Designing a minibinder against a DUF6305 domain-containing protein

The target is a DUF6305 domain-containing protein from unclassified Candidatus Aminicenantes.

Target sequence: MKRTIVTLKSLATIIMILSAGAQPKPPQFSPPALITSAGQNAEVQMVAVLAKRAGLDHNLNKLATAEDLSGQRTLILVLGASLKGLGAAGLDISKEMNRVQGLVEAARQKNIPVLCLHLGGEERRGAQSDEFIKAFLPAARMAIVVKSGNKDGLFTRLCQEHSIVLVEVEKTVEALEPLKKAFALS

Starting binder: MLDEFDEFAKEFKELYEFAFKVAKSMGKGDKEKILDVFLEVGAGPKKDDETDEEYQARRKKEIKEYFKKK

Here is the predicted structure of the unmutated complex.
Amino acid sequence: MKRTIVTLKSLATIIMILSAGAQPKPPQFSPPALITSAGQNAEVQMVAVLAKRAGLDHNLNKLATAEDLSGQRTLILVLGASLKGLGAAGLDISKEMNRVQGLVEAARQKNIPVLCLHLGGEERRGAQSDEFIKAFLPAARMAIVVKSGNKDGLFTRLCQEHSIVLVEVEKTVEALEPLKKAFALS
Amino acid sequence: MLDEFDEFAKEFKELYEFAFKVAKSMGKGDKEKILDVFLEVGAGPKKDDETDEEYQARRKKEIKEYFKKK
């Protein structure tokens, strides 16, 4: 009786481990990358710095629209709402949602892959930031997330539901290596 | 010259100036080294339940601790 139970539990564990270990490699992206925020956060500036250090040919445009995808091979979205940043840009939540929605739809039509980052951690979570995460993370092939922003598992659930490769890091500076690997850079 | 770093410094002016002051006192006060501090400690936006004073104190502590380890 105990042997049968142990064998069944062990088989289930092995299957679960093998399935997890068979996850596909991170998708590969191509430069140049158009970088914008989804929420006018300051973290978009940190992503531009990381891209420069990675040797990634990129264009930062905080007010990018569909026309700015011309000649771009990747769309990078930095997720998270900043009311201060929105106000400084002359935007509100609704206008920013419309801007990013138009941009993501254009990327989909042109088969331009989306890479998402959430680098603001726990402090960049909440009703407004989560609106942008839920709306735009589903369009991504890959997400790089600071772990403290994923304590409740929101990114894990959404990435599983939409077959998005999730890479978690402890600190913003640690996003450099997965960013380089995503673009096959040295 | 306006670059990505100058826009970042404008967003976090008080913390950037504090980090620069600490770094300069240790002979480490170049612009790229200050940016390394913020890549290490993160953007660290204010929490919903923090006062401005609590936020500044938290962030300044993180910046000081970075330099103690370096």

All structures and binding effects here are predictions from modelled interfaces, not measurements.

Checked in silico, the binder mutant L39->Y with P45->V looks like a large downgrade. In the starting design, L39 nestles against target M46, L50, R53 and V173, and binder P45 rests on target E123 and R124. The mutant has no reliable docked position. Tyrosine may be too bulky for that largely hydrophobic site, though losing the rigid proline could matter too.

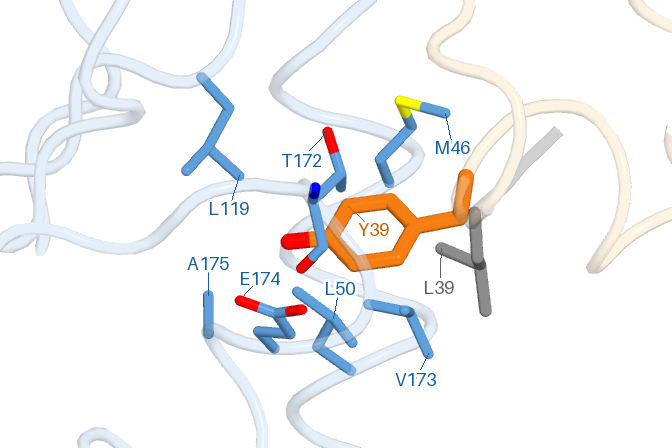
L39->Y overlaid on the earlier pose near target M46, L50 and V173, with the old side chain gray, the new one orange and target residues blue. These views use one predicted model apiece and draw its polar contacts as dashes; only those that persist from model to model count as bonds in the text.

Next come D36->N, E40->N and K46->Q, probably tighter together than the running best. Binder N36 trades a salt bridge to target R53 for a hydrogen bond, and N40 gives up the bridge to target K171, now only grazing it. Binder Q46 gains a hydrogen bond to target K84, plausibly easier for an amide than for another lysine. Binder D3 also pairs with target K52. All three swaps carry forward.

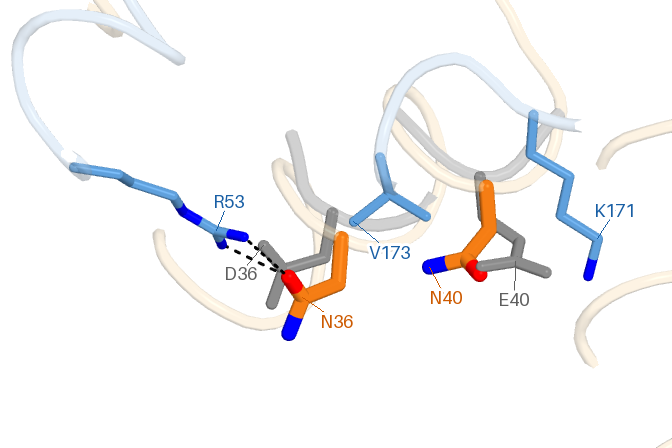
E40->N and D36->N with target R53, K171 and V173.

The mutant F5->L, L39->M and D52->W is predicted to be very unfavorable for binding, and the model cannot place it with confidence. Binder F5 only brushes target V49, but L39 is central and binder D52 forms a salt bridge with target K84. Flexible methionine may fill the site less well, and tryptophan cannot keep the charge pair.

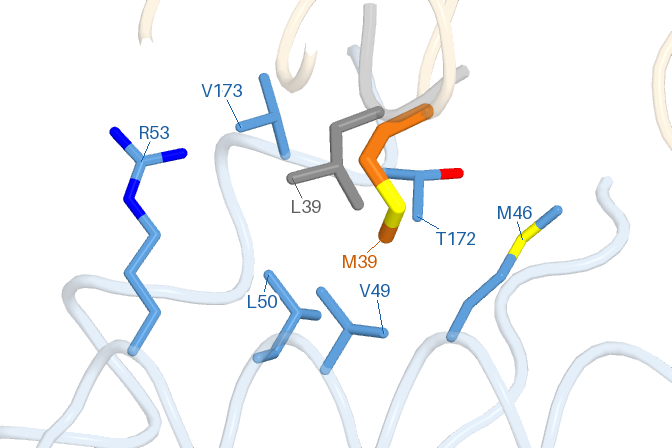
L39->M among target M46, V49, L50, R53 and V173.

F8->L with A43->Q likely disfavors complex formation. Binder F8 covers target Q45, M46 and V49, whereas leucine here reaches only V49. Binder Q43 hydrogen-bonds to the backbone of target T172 but abandons alanine's packing on target E43 and M46. The new bond may not repay the lost packing, though neither swap can be blamed alone.

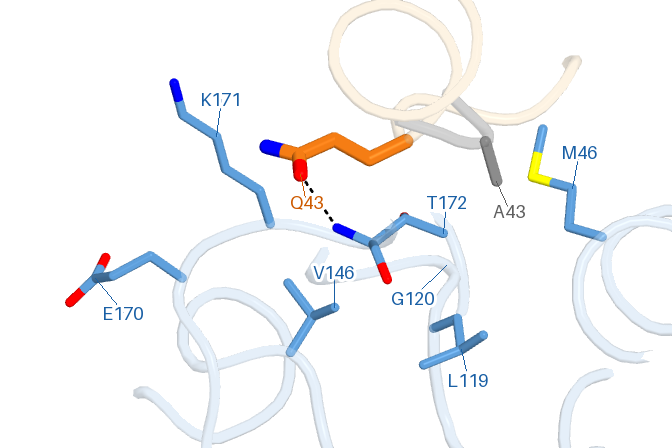
A43->Q near target M46, K171 and T172.

If you make L39->I, A43->S and Y66->E, predicted binding goes up. Binder I39 shifts away from target L50 and R53 to sit on T172 and V173, S43 keeps contact with target M46, and E66 just reaches target K171. Meanwhile binder N40 gains hydrogen bonds to the backbone of target T172 and V173. I suspect the reseated helix suits these well-aimed bonds. This becomes the running best.

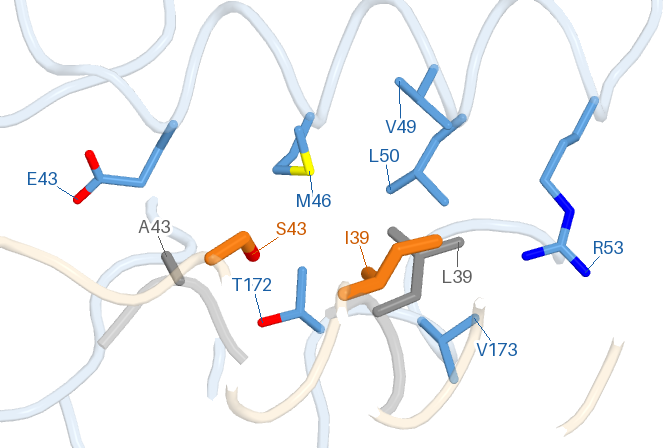
L39->I and A43->S near target M46, T172 and V173.

Modelling E4->R with Q46->Y suggests a major downgrade, with no dependable pose. Binder E4 had a salt bridge to target K52, and Q46 a hydrogen bond to target K84. Arginine would put like charges together, while tyrosine replaces a flexible amide with a bulky ring. Either could be responsible.

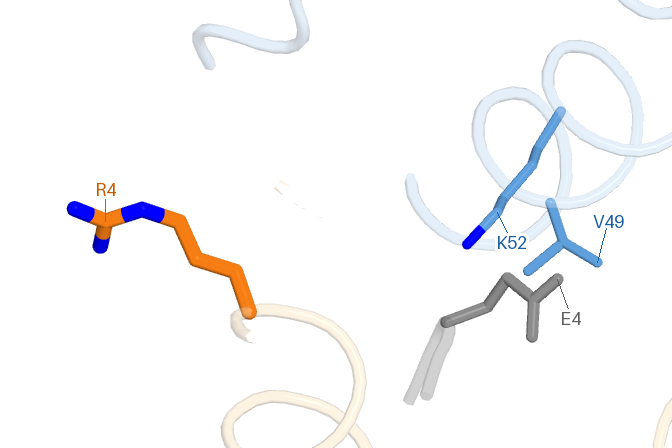
E4->R overlaid on the earlier pose beside target V49 and K52.

A9->I with F12->Y is probably indistinguishable from the running best. Binder I9 loses alanine's faint touch on target Q45, and Y12 only skims target A42, where phenylalanine packed on A42, Q45 and M46. Binder E4 picks up target A48 and H58, which may compensate. Neither swap is kept.

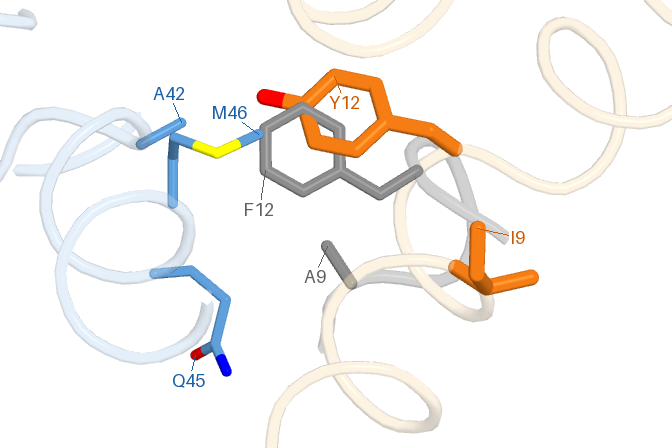
F12->Y and A9->I beside target A42, Q45 and M46.

F8->K with E32->R is computed to be strongly unfavorable, leaving no convincing complex. Lysine puts a charge where binder F8 lay over target Q45, M46 and V49. Binder E32 was only loosely near target R53, but an arginine there could repel it. Both look like poor chemical matches.

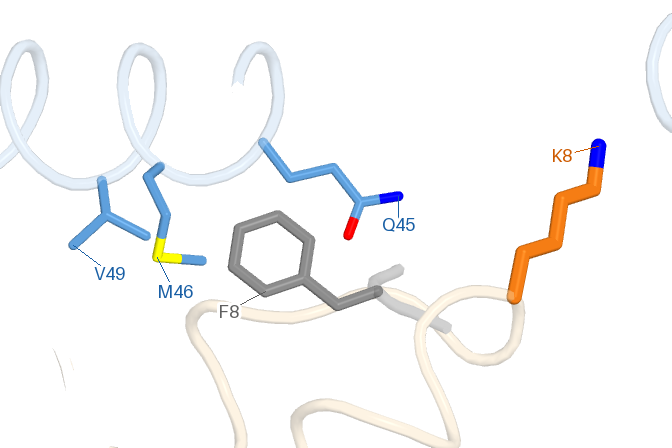
F8->K overlaid on the earlier pose against target Q45, M46 and V49.

Together, F8->L, F12->N and E66->D likely disfavor complex formation by a wide margin. Binder L8 keeps target Q45 and V49 but not M46, N12 lets go of the target altogether, and D66 loses a marginal contact with target K171. With both binder rings gone, neither position covers M46, which may be the main cost.

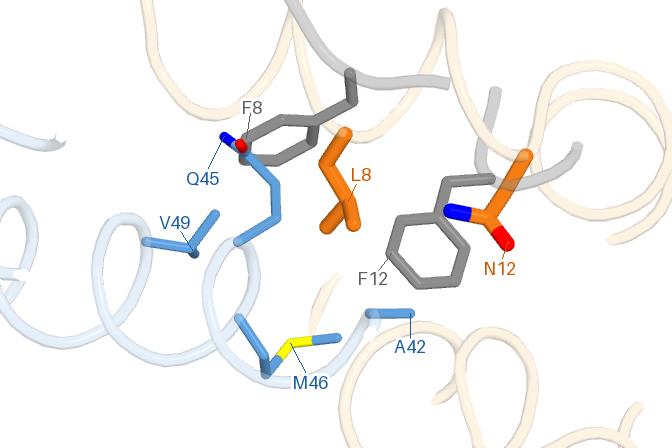
F8->L and F12->N facing target A42, Q45, M46 and V49.

Make N36->D and I39->L, and predicted binding drops sharply. These reversions restore binder D36's salt bridge with target R53 and put L39 on target M46 and V173. However, binder N40 loses its hydrogen bonds to the target backbone at T172 and V173, and binder R58 its bridge to target E123. The recovered charge pair seems to be worth less than the seating it accompanies losing.

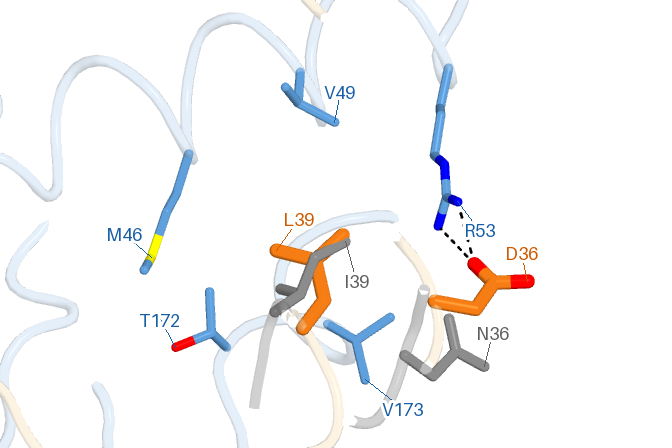
I39->L and N36->D with target M46, R53, T172 and V173.

In silico, M1->W with Q46->Y looks like a steep downgrade. Binder W1 packs on target R53, which methionine hardly reached. Y46 leans on target K84 without glutamine's hydrogen bond, and binder D48 leaves target L83. Both mutants carrying Y46 fare badly, which casts suspicion on it without isolating it.

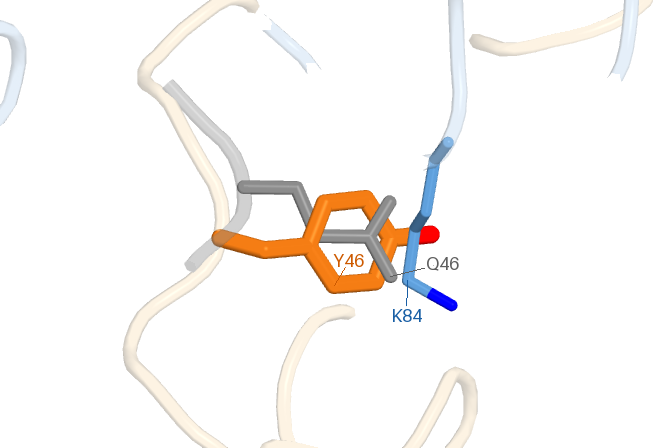
Q46->Y beside target K84.

The combination E4->A, E32->Y and E66->A is probably far looser than the running best. Binder A4 loses the packing and salt bridge with target K52, Y32 stays marginal at target R53, and A66 no longer reaches target K171. Stripping acids from beside these basic residues may weaken the overall electrostatic attraction.

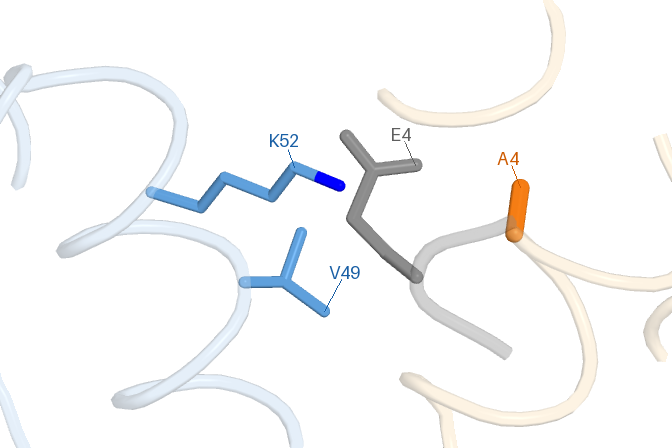
E4->A near target V49 and K52.

F8->L with G44->T is predicted to be favorable for binding. Binder L8 retains target Q45 and V49 while releasing M46, and T44 adds a light touch on target E123. Binder I39 now also packs on target V49 and L50, and N36 on target V173, although some salt bridges go. Unlike the earlier L8 mutants, this one keeps both F12 and a small residue at binder position 43, which may allow closer seating. Both swaps stay.

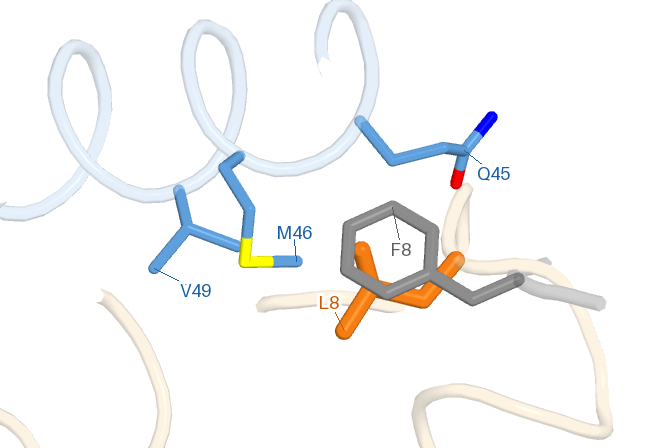
F8->L against target Q45, M46 and V49.

L8->F with N40->Y likely disfavors complex formation heavily. Binder F8 regains target M46 but loses Q45 and V49, and binder F12 slips off Q45 and M46. Y40 makes no lasting contact, forfeiting asparagine's hydrogen bonds to the target backbone at T172 and V173. Since earlier running bests accommodate F8, I suspect the tyrosine more.

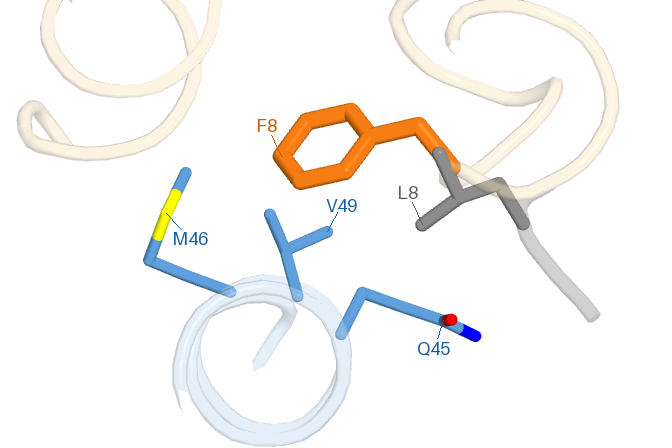
L8->F with target Q45, M46 and V49.

With E4->Y, L8->N and S43->G, computed binding goes far down and no trustworthy pose emerges. Binder E4 had rested on target K52, L8 on target Q45 and V49, and S43 on target M46 and T172, hydrogen-bonding to the latter. Asparagine is a poor partner for valine, and glycine removes the hydroxyl and may loosen the helix.

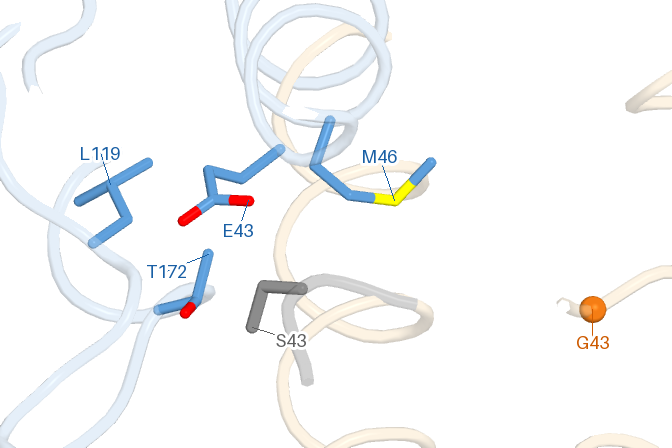
S43->G overlaid on the earlier pose near target E43, M46 and T172.

Run through the model, E4->R, F12->I and L35->N look like a severe downgrade, again without a settled pose. Binder R4 would face target K52, I12 lacks the ring that spanned target A42, Q45 and M46, and N35 replaces a leucine near target R53 with a weaker helix former. Their individual costs cannot be separated.

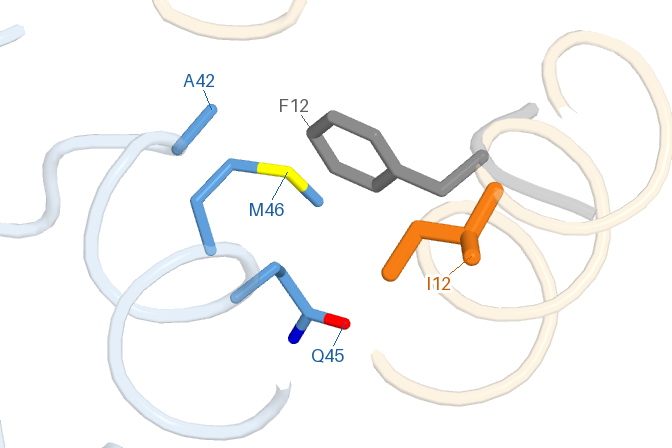
F12->I overlaid on the earlier pose by target A42, Q45 and M46.

S25->K with E62->K is probably tighter than the running best, and both swaps are kept. Neither binder position holds a steady target contact before or after, so direct contacts do not explain the gain. Elsewhere, binder E7 gains a hydrogen bond to target H58 and the backbone of binder E50 bonds to target K84, while binder D52 loses its bridge to K84.

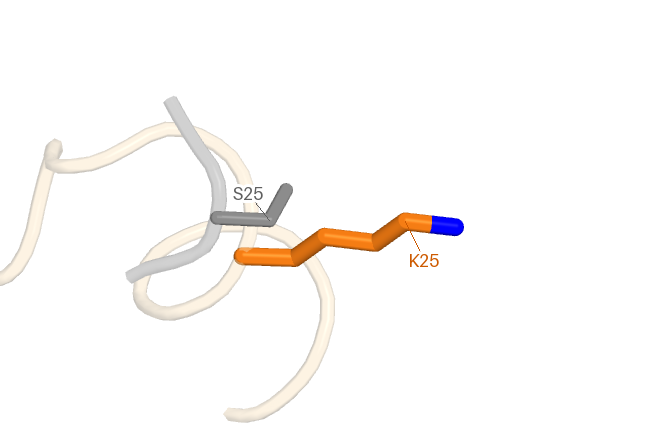
S25->K, with no target residue close enough to be drawn.

That mutant is the overall best, predicted to bind far better than the start, with a confidently modelled interface. It carries F8->L, S25->K, D36->N, L39->I, E40->N, A43->S, G44->T, K46->Q, E62->K and Y66->E.

Final binder: MLDEFDELAKEFKELYEFAFKVAKKMGKGDKEKILNVFINVGSTPQKDDETDEEYQARRKKKIKEEFKKK

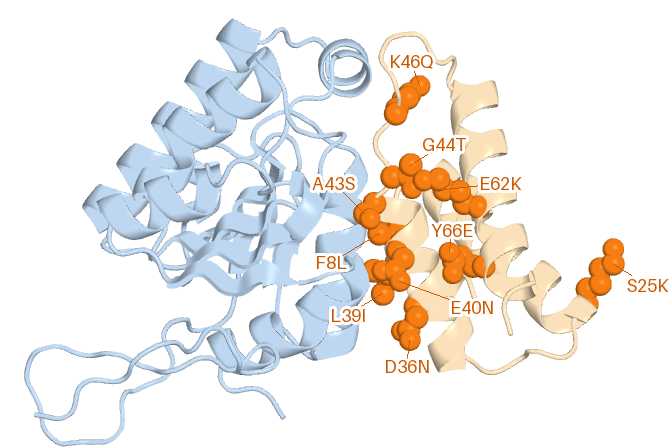
The final complex, target pale blue and binder pale orange, with side chains that differ from the start as orange spheres.

The predictions favor hydrophobic cover for the target helix running from A42 to R53. Binder F12 lies over target A42, Q45 and M46, with tyrosine tolerated in one mutant. Binder position 8 suits leucine or phenylalanine against target Q45 and V49, helped by F5 and F38. At the centre, binder I39 reaches target V49, L50, R53, T172 and V173.

Around that core, the models prefer compact, neutral hydrogen-bonding side chains: binder N36 for target R53, N40 for the target backbone at T172 and V173, and S43 for target T172. At the edges, binder P45 packs on target G120, E123 and R124, Q46 meets target K84, and E7 meets target H58. Glutamate at binder position 4, near target K52, also seems worth keeping.

Since every swap came with others, the warnings are inferences. The predictions argue against tyrosine at binder positions 39, 40 and 46, methionine at 39, lysine or asparagine at 8, losing the ring at 12, and arginine facing target K52 or R53. They also caution against chasing a salt bridge at the expense of close packing and hydrogen bonds to the target backbone.